The target is the WYL domain-containing protein from Cohnella.

Target sequence: MSIDKYIGRTVVIVYEDRKGQLTQRTILIRQVAAGTILAYDIARQQPRRFRTERVLAFQPVAGHAS

Starting minibinder sequence: NDVSVDEFVAAVRAGRFSNGAAKRKLRRAERALGGERKLTRFIEREGREALRRARKKLPPSASKRELAWEGLIFFILALARFLAAQ

In silico complex, binder last:
């Protein structure tokens, strides 16, 4: 399943940082290109870049996923 | 609303909640464990524990989907710990 199919959507991701620590973040995906996700981190209210290779799992926010 | 270990194993193997990065970690674990059958036993064992932890964390009213997602998070943590110890 490709995360770039969710551009413009809000998703929950499980992300592995460079230290190997896992975080769960709710993000609005704006762009996906060249291994990078440009997103808006909802809880922190700021833009953020994520490496696609470090996203271990994702799913859309509930309400439209049935 | 419950998730069986067999359903969880199938979801992990199918990659319904993960991308290629998680699949690469599973392939690394398969190599370290010594084959596909041993990887399946690992997913069963760690998945059972992950679902137990998810059920403990979530309220009884949680949906099957919420349980599966939370179980997946606990499983990914277990997988990462296993690979770090290799």
């Amino acid at each position: 399943m490709s995360i770039d199919k969710y551009i413009g959507r809000t998703v929950v991701i499980v992300y592995e940082d460079r230290k190997g620590q896992l975080t769960q973040r709710t993000i609005l995906i704006r762009q996906v290109a060249a291994g990078t996700i440009l997103a808006y981190d909802i809880a922190r209210q700021q833009p953020r870049r994520f490496r696609t290779e470090r996203v271990l799992a994702f799913q859309p926010v509930a309400g439209h996923a049935s | 609303n419950d998730v069986s270990v067999d359903e969880f194993v199938a979801a992990v193997r199918a990659g319904r909640f993960s991308n290629g990065a998680a699949k690469r970690k599973l392939r690394r674990a398969e190599r370290a464990l010594g084959g596909e059958r041993k990887l399946t036993r690992f997913i069963e064992r760690e998945g059972r524990e992950a679902l137990r932890r998810a059920r403990k964390k979530l309220p009884p009213s949680a949906s099957k989907r919420e349980l599966a997602w939370e179980g997946l998070i606990f499983f990914i943590l277990a997988l990462a710990r296993f690979l770090a110890a290799q």

All structures and effects described here are computed predictions, and no binding has been measured.

## Variant 1: Ala80Val

Predicted affinity increases with Ala80Val, in helix 4 of the binder. Alanine makes no consistent contact with the target, whereas valine reaches target Leu22. Its added methyl groups probably help by covering nonpolar surface. This variant becomes the current lead.

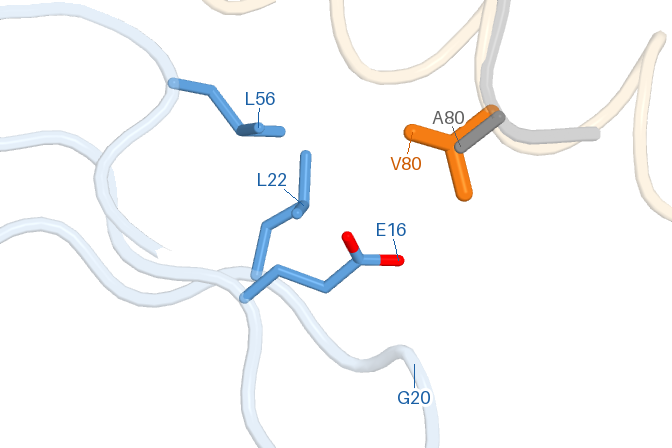
Ala80Val near target Glu16, Gly20, Leu22 and Leu56, with the old side chain in gray, the new one in orange and target residues in blue. Here and below, any dashes link polar atoms that lie close in one sampled model; the text goes by what most predictions agree on, which may be fewer bonds.

## Variant 2: Asn19Thr

The loop substitution Asn19Thr is predicted to stabilize the complex. Asparagine hydrogen-bonds to the target backbone at Thr52 and Val55. Threonine bonds to it at Val55 and Leu56, adds a main-chain hydrogen bond with Leu56, and rests against Val55, Leu56 and Phe58. A hydroxyl beside a methyl group seems well suited to exposed backbone among hydrophobic side chains. The substitution is kept.

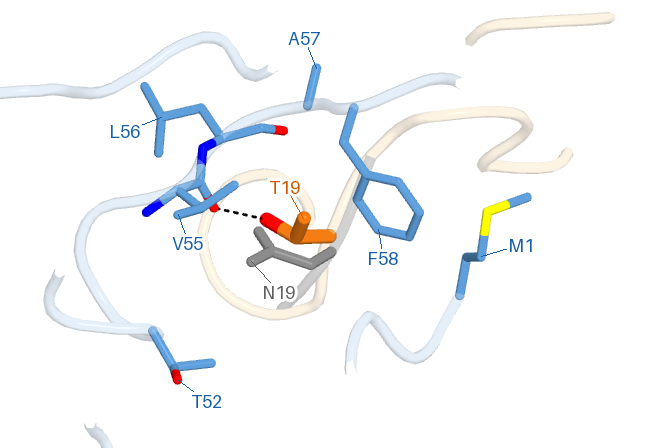
Asn19Thr with target Thr52, Val55, Leu56 and Phe58.

## Variant 3: Lys25Leu

Lys25Leu, in helix 2, sharply decreases predicted affinity and is dropped. Both side chains touch target Leu56, but only lysine can form the salt bridge to target Glu16. The binder's loop also loosens: Phe17 loses its contacts with target Phe58 and Gln59, and Thr19 its main-chain bond with Leu56. The charge pair may therefore help position the neighboring loop.

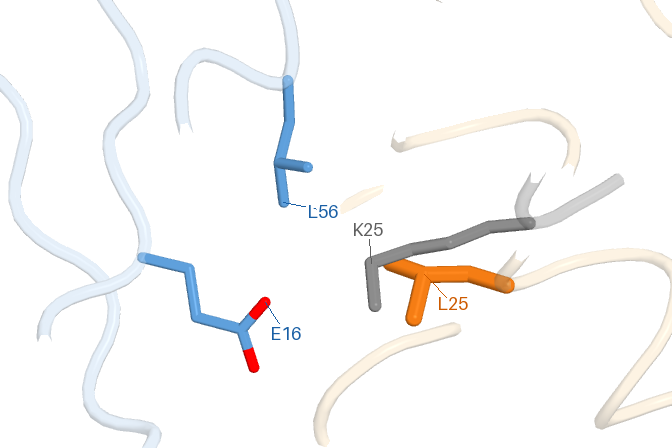
Lys25Leu beside target Glu16 and Leu56.

## Variant 4: Ser18Val/Ala21Leu

Together, Ser18Val in the loop and Ala21Leu in helix 2 are predicted to destabilize the complex severely. Valine, like serine, only grazes the target. Ala21 lightly touches target Glu53, Val55 and Leu56, while leucine presses against Arg54 and Leu56. Crowding is possible, but the effects of the two substitutions cannot be separated. Neither is retained.

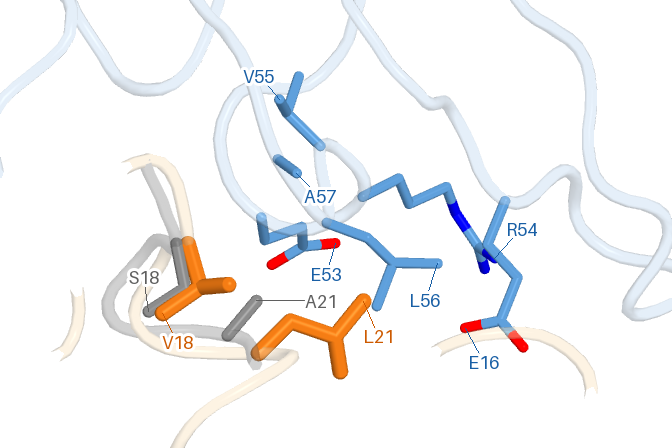
Ser18Val/Ala21Leu with target Glu16 and the stretch from Glu53 to Ala57.

## Variant 5: Ile73Val

With Ile73Val in helix 4, predicted affinity increases. Isoleucine lies against target Val14, and the shorter valine only brushes Val14 and Gln24. Reduced contact does not itself explain the gain, though a smaller side chain might let the helix settle more comfortably. Val73 joins Thr19 and Val80 in the current lead.

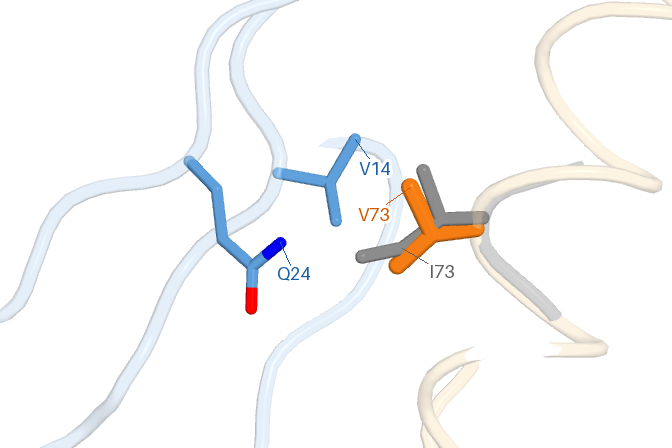
Ile73Val opposite target Val14 and Gln24.

## Variant 6: Val80Trp

Val80Trp brings a large decrease in predicted affinity. In the current lead, this helix 4 valine sits lightly against target Glu16, Gly20, Leu22 and Leu56. Tryptophan leans on Gly20 and Leu22 and hydrogen-bonds to Glu16 and the Gly20 backbone. Despite these contacts, the indole may be too bulky here, or may disturb the pairing of Glu16 with binder Lys25. Valine stays.

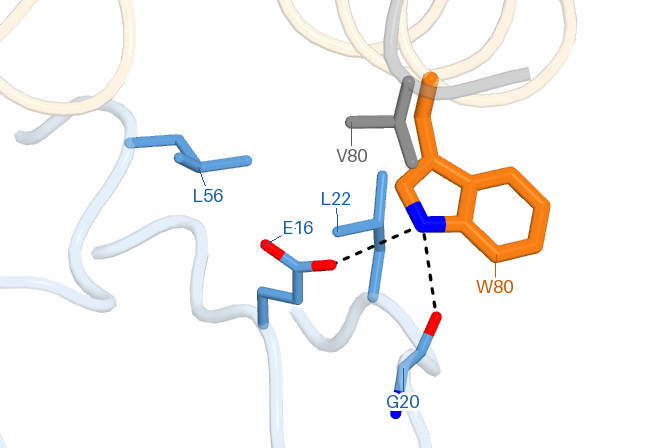
Val80Trp among target Glu16, Gly20, Leu22 and Leu56.

## Variant 7: Trp69Leu

Trp69Leu, also in helix 4, is predicted to destabilize the complex greatly. Tryptophan spreads across the target's strands, touching Val12, Val14, Gln24, Ala57, Phe58 and Gln59 and hydrogen-bonding to Gln24. Leucine reaches only Val12 and Gln59, and its side chain cannot form that bond. A new contact between binder Leu72 and target Ala57 apparently fails to compensate, and Trp69 is retained.

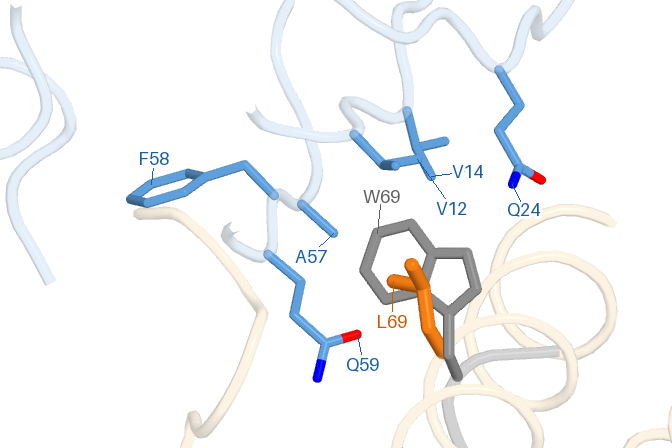
Trp69Leu over target Val12, Val14, Gln24, Ala57, Phe58 and Gln59.

## Variant 8: Ala22Lys

Predicted affinity decreases when helix 2 carries Ala22Lys. The alanine methyl fits against target Leu56, whereas lysine hardly meets it, and binder Thr19 loses its main-chain bond to the same residue. A long, charged side chain probably hinders close approach to this nonpolar spot. The current lead stands.

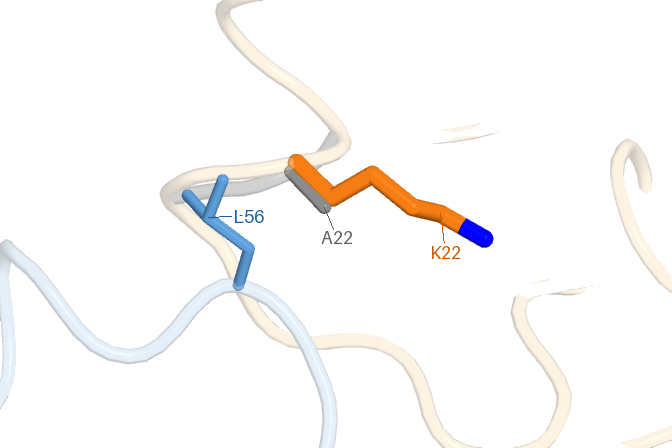
Ala22Lys next to target Leu56.

## Variant 9: Phe17Ile

The loop substitution Phe17Ile leaves predicted affinity essentially unchanged. Phenylalanine shares a main-chain hydrogen bond with target Phe58 and contacts Gln59, while isoleucine merely skims Ala57. Binder Thr19 also loses its main-chain bond with target Leu56, but both Thr19 and binder Leu72 gain contact with target Ala57, which may offset the losses. The substitution is not adopted.

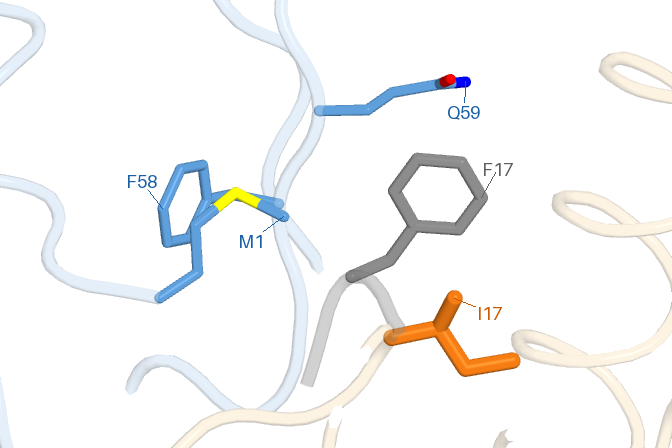
Phe17Ile with target Met1, Phe58 and Gln59.

## Variant 10: Trp69Glu/Ile76Trp

The helix 4 pair Trp69Glu/Ile76Trp decreases predicted affinity steeply and is discarded. In the current lead, Trp69 covers the target's strands and Ile76 contacts target Leu22 and Leu56. The variant cannot be placed reliably on the target, so its contacts are unknown. A charge on a largely nonpolar patch, excess bulk at position 76, or both could be responsible.

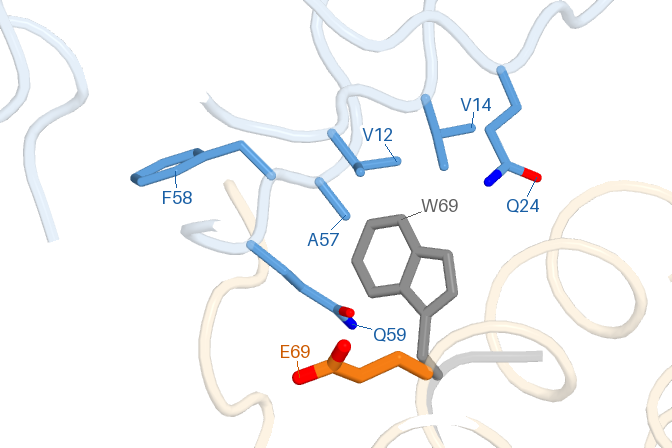
Trp69Glu with target Val12, Val14, Gln24, Ala57, Phe58 and Gln59.

## Variant 11: Ala21Ile

On its own, Ala21Ile is predicted to destabilize the complex strongly. Where the helix 2 alanine just reaches target Glu53, Val55 and Leu56, isoleucine bears on Glu53 and Leu56. The added bulk may hold the helix away from its preferred position. This would also fit the Ser18Val/Ala21Leu result, without proving its cause. Alanine remains.

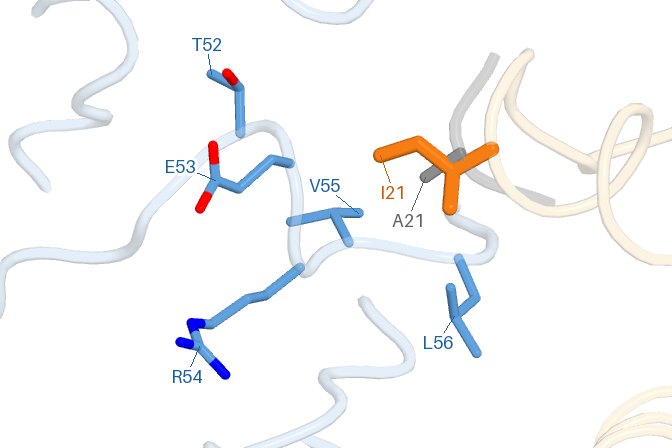
Ala21Ile alongside target residues Thr52 to Leu56.

## Variant 12: Phe17Met

Phe17Met has little effect on predicted affinity. Methionine gives up the contact with target Gln59 but preserves the loop's main-chain bond to target Phe58. Taken with Phe17Ile, this suggests that the aromatic ring is dispensable. The current lead keeps phenylalanine.

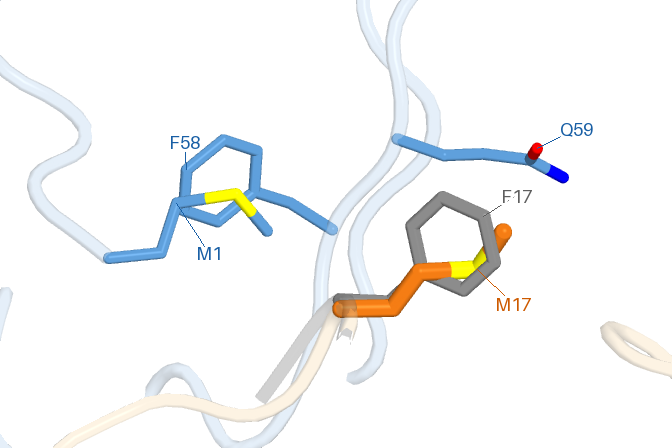
Phe17Met near target Met1, Phe58 and Gln59.

## Variant 13: Arg53Gln

Predicted affinity holds about level with Arg53Gln, in helix 3 of the binder. Neither side chain engages the target consistently, which probably explains why removing the charge matters so little. The substitution is not carried forward.

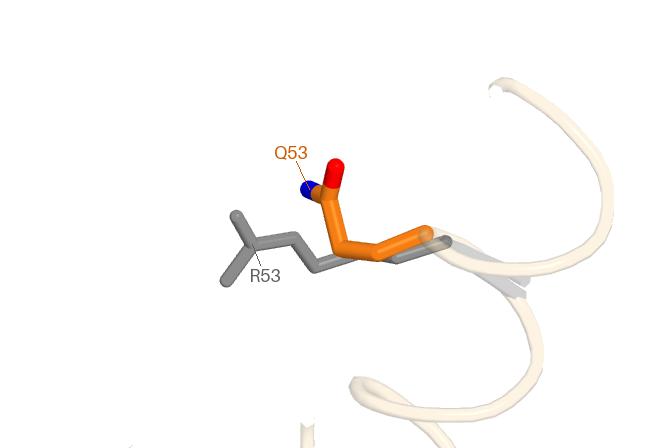
Arg53Gln on the binder, with no target residue close enough to be drawn.

## Variant 14: Trp69Met

A large decrease in predicted affinity follows Trp69Met. Of the tryptophan's broad footprint, methionine retains only target Gln59, and the hydrogen bond to Gln24 disappears. Binder Phe17 also loses its contacts with target Phe58 and Gln59. As with leucine, hydrophobic character alone seems a poor replacement for a wide, flat ring bearing a hydrogen-bond donor. Trp69 stays.

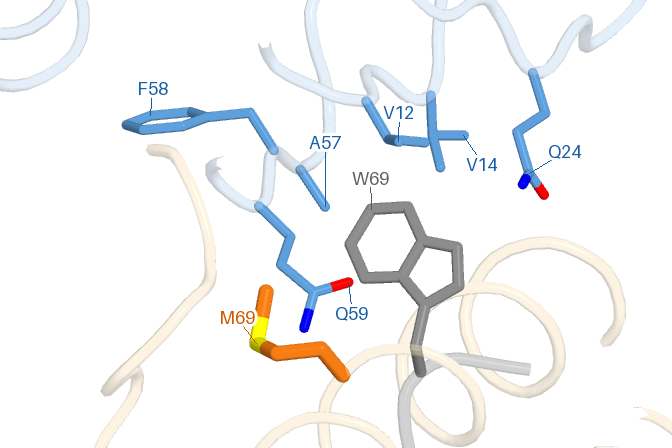
Trp69Met facing target Val12, Val14, Gln24, Ala57, Phe58 and Gln59.

## Variant 15: Phe17Tyr/Thr19Arg

The double loop substitution Phe17Tyr/Thr19Arg is predicted to destabilize the complex severely. Tyrosine only grazes target Ala57 and Phe58, lacking the earlier bond to Phe58 and contact with Gln59. Arginine keeps threonine's packing partners and main-chain bond, adds contacts with target Ile3 and Ala57, and hydrogen-bonds to the backbone of target Met1. However, the side-chain bonds to the backbone of target Val55 and Leu56 are gone. Their loss is a plausible cause, although neither substitution is tested alone. Both are set aside.

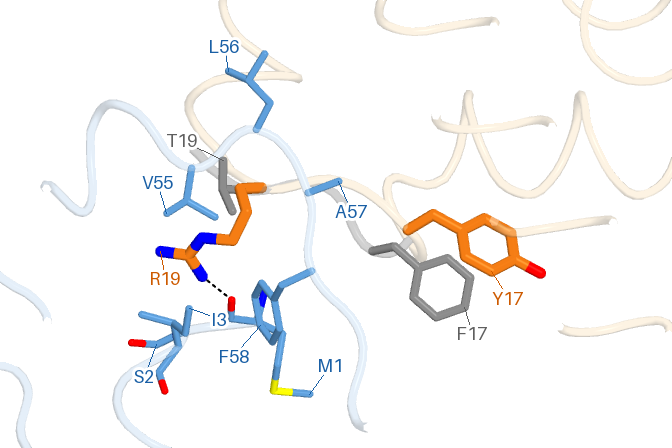
Phe17Tyr/Thr19Arg with target Met1 to Ile3 and Val55 to Phe58.

## Variant 16: Arg65Thr

Arg65Thr, in helix 4, is predicted to leave the complex about as stable as before. Arginine hydrogen-bonds to target Gln59 and the backbone of Pro60, while threonine makes no lasting contact. Such bonds may yield little net benefit when they compete with water and restrain a flexible side chain. The current lead is unchanged.

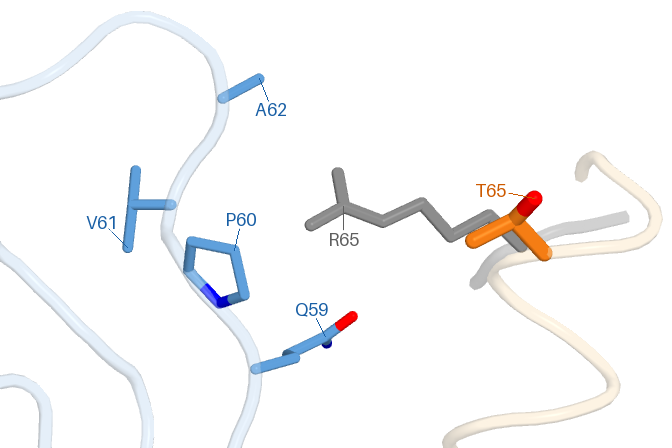
Arg65Thr beside target Gln59, Pro60, Val61 and Ala62.

## Variant 17: Ser18Met/Leu77Lys

Combining Ser18Met in the loop with Leu77Lys in helix 4 increases predicted affinity. Methionine, like serine, has only glancing contact with target Met1, Leu56 and Ala57. Lysine rests on target Leu22 as leucine does, presumably through its methylene chain. These contacts do not account for the gain, and neither substitution can be credited separately. Both are kept.

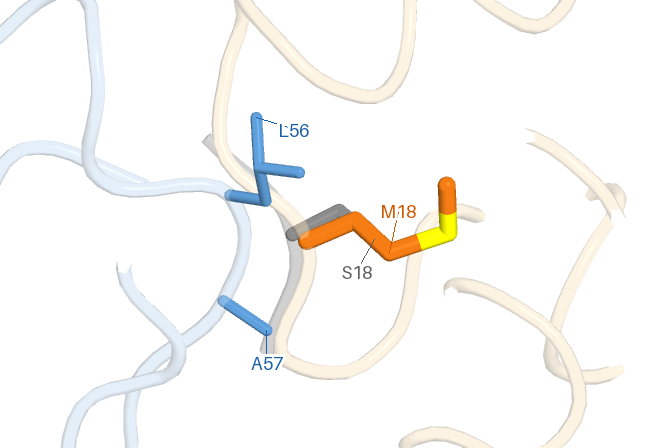
Ser18Met near target Leu56 and Ala57.

## The resulting design

The best design carries Ser18Met/Asn19Thr/Ile73Val/Leu77Lys/Ala80Val. Its predicted affinity is far above that of the starting binder, and its interface is modelled with confidence.

Final sequence: NDVSVDEFVAAVRAGRFMTGAAKRKLRRAERALGGERKLTRFIEREGREALRRARKKLPPSASKRELAWEGLVFFIKALVRFLAAQ

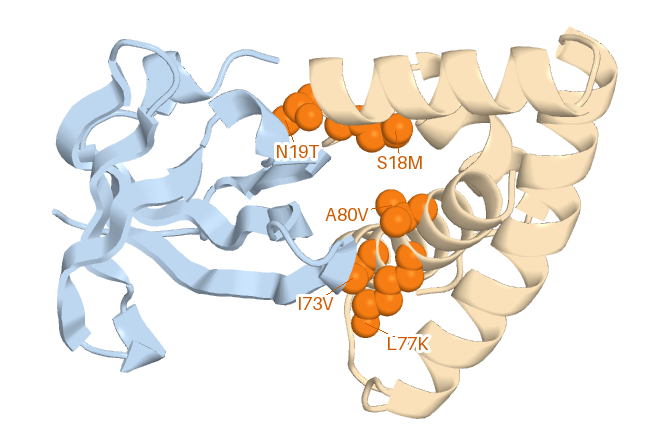
The final complex, with the target in pale blue, the binder in pale orange and side chains that differ from the start as orange spheres.

The predictions favor a binder that covers the nonpolar face of the target's strands while satisfying nearby polar groups. Binder position 69 calls for tryptophan, which spans the patch around target Val12 and Val14 and bonds to Gln24, a residue that binder Glu70 also engages. Position 19 favors threonine, which bonds to the backbone of target Val55 and Leu56. Position 25 favors lysine, paired with target Glu16.

Around these anchors, the predictions prefer side chains of modest size: binder Ala21 and Ala22 near target Leu56, Ile76 across target Leu22 and Leu56, and valine at positions 73 and 80. Binder Met18 and Lys77 are supported only as a pair, while positions 17, 53 and 65 tolerate the single substitutions tried.

The changes to avoid are replacing the indole at binder position 69, removing the positive charge at 25, and placing large side chains at 21, 22 or 80. On this surface, a bigger residue can make more contact and still lower predicted affinity.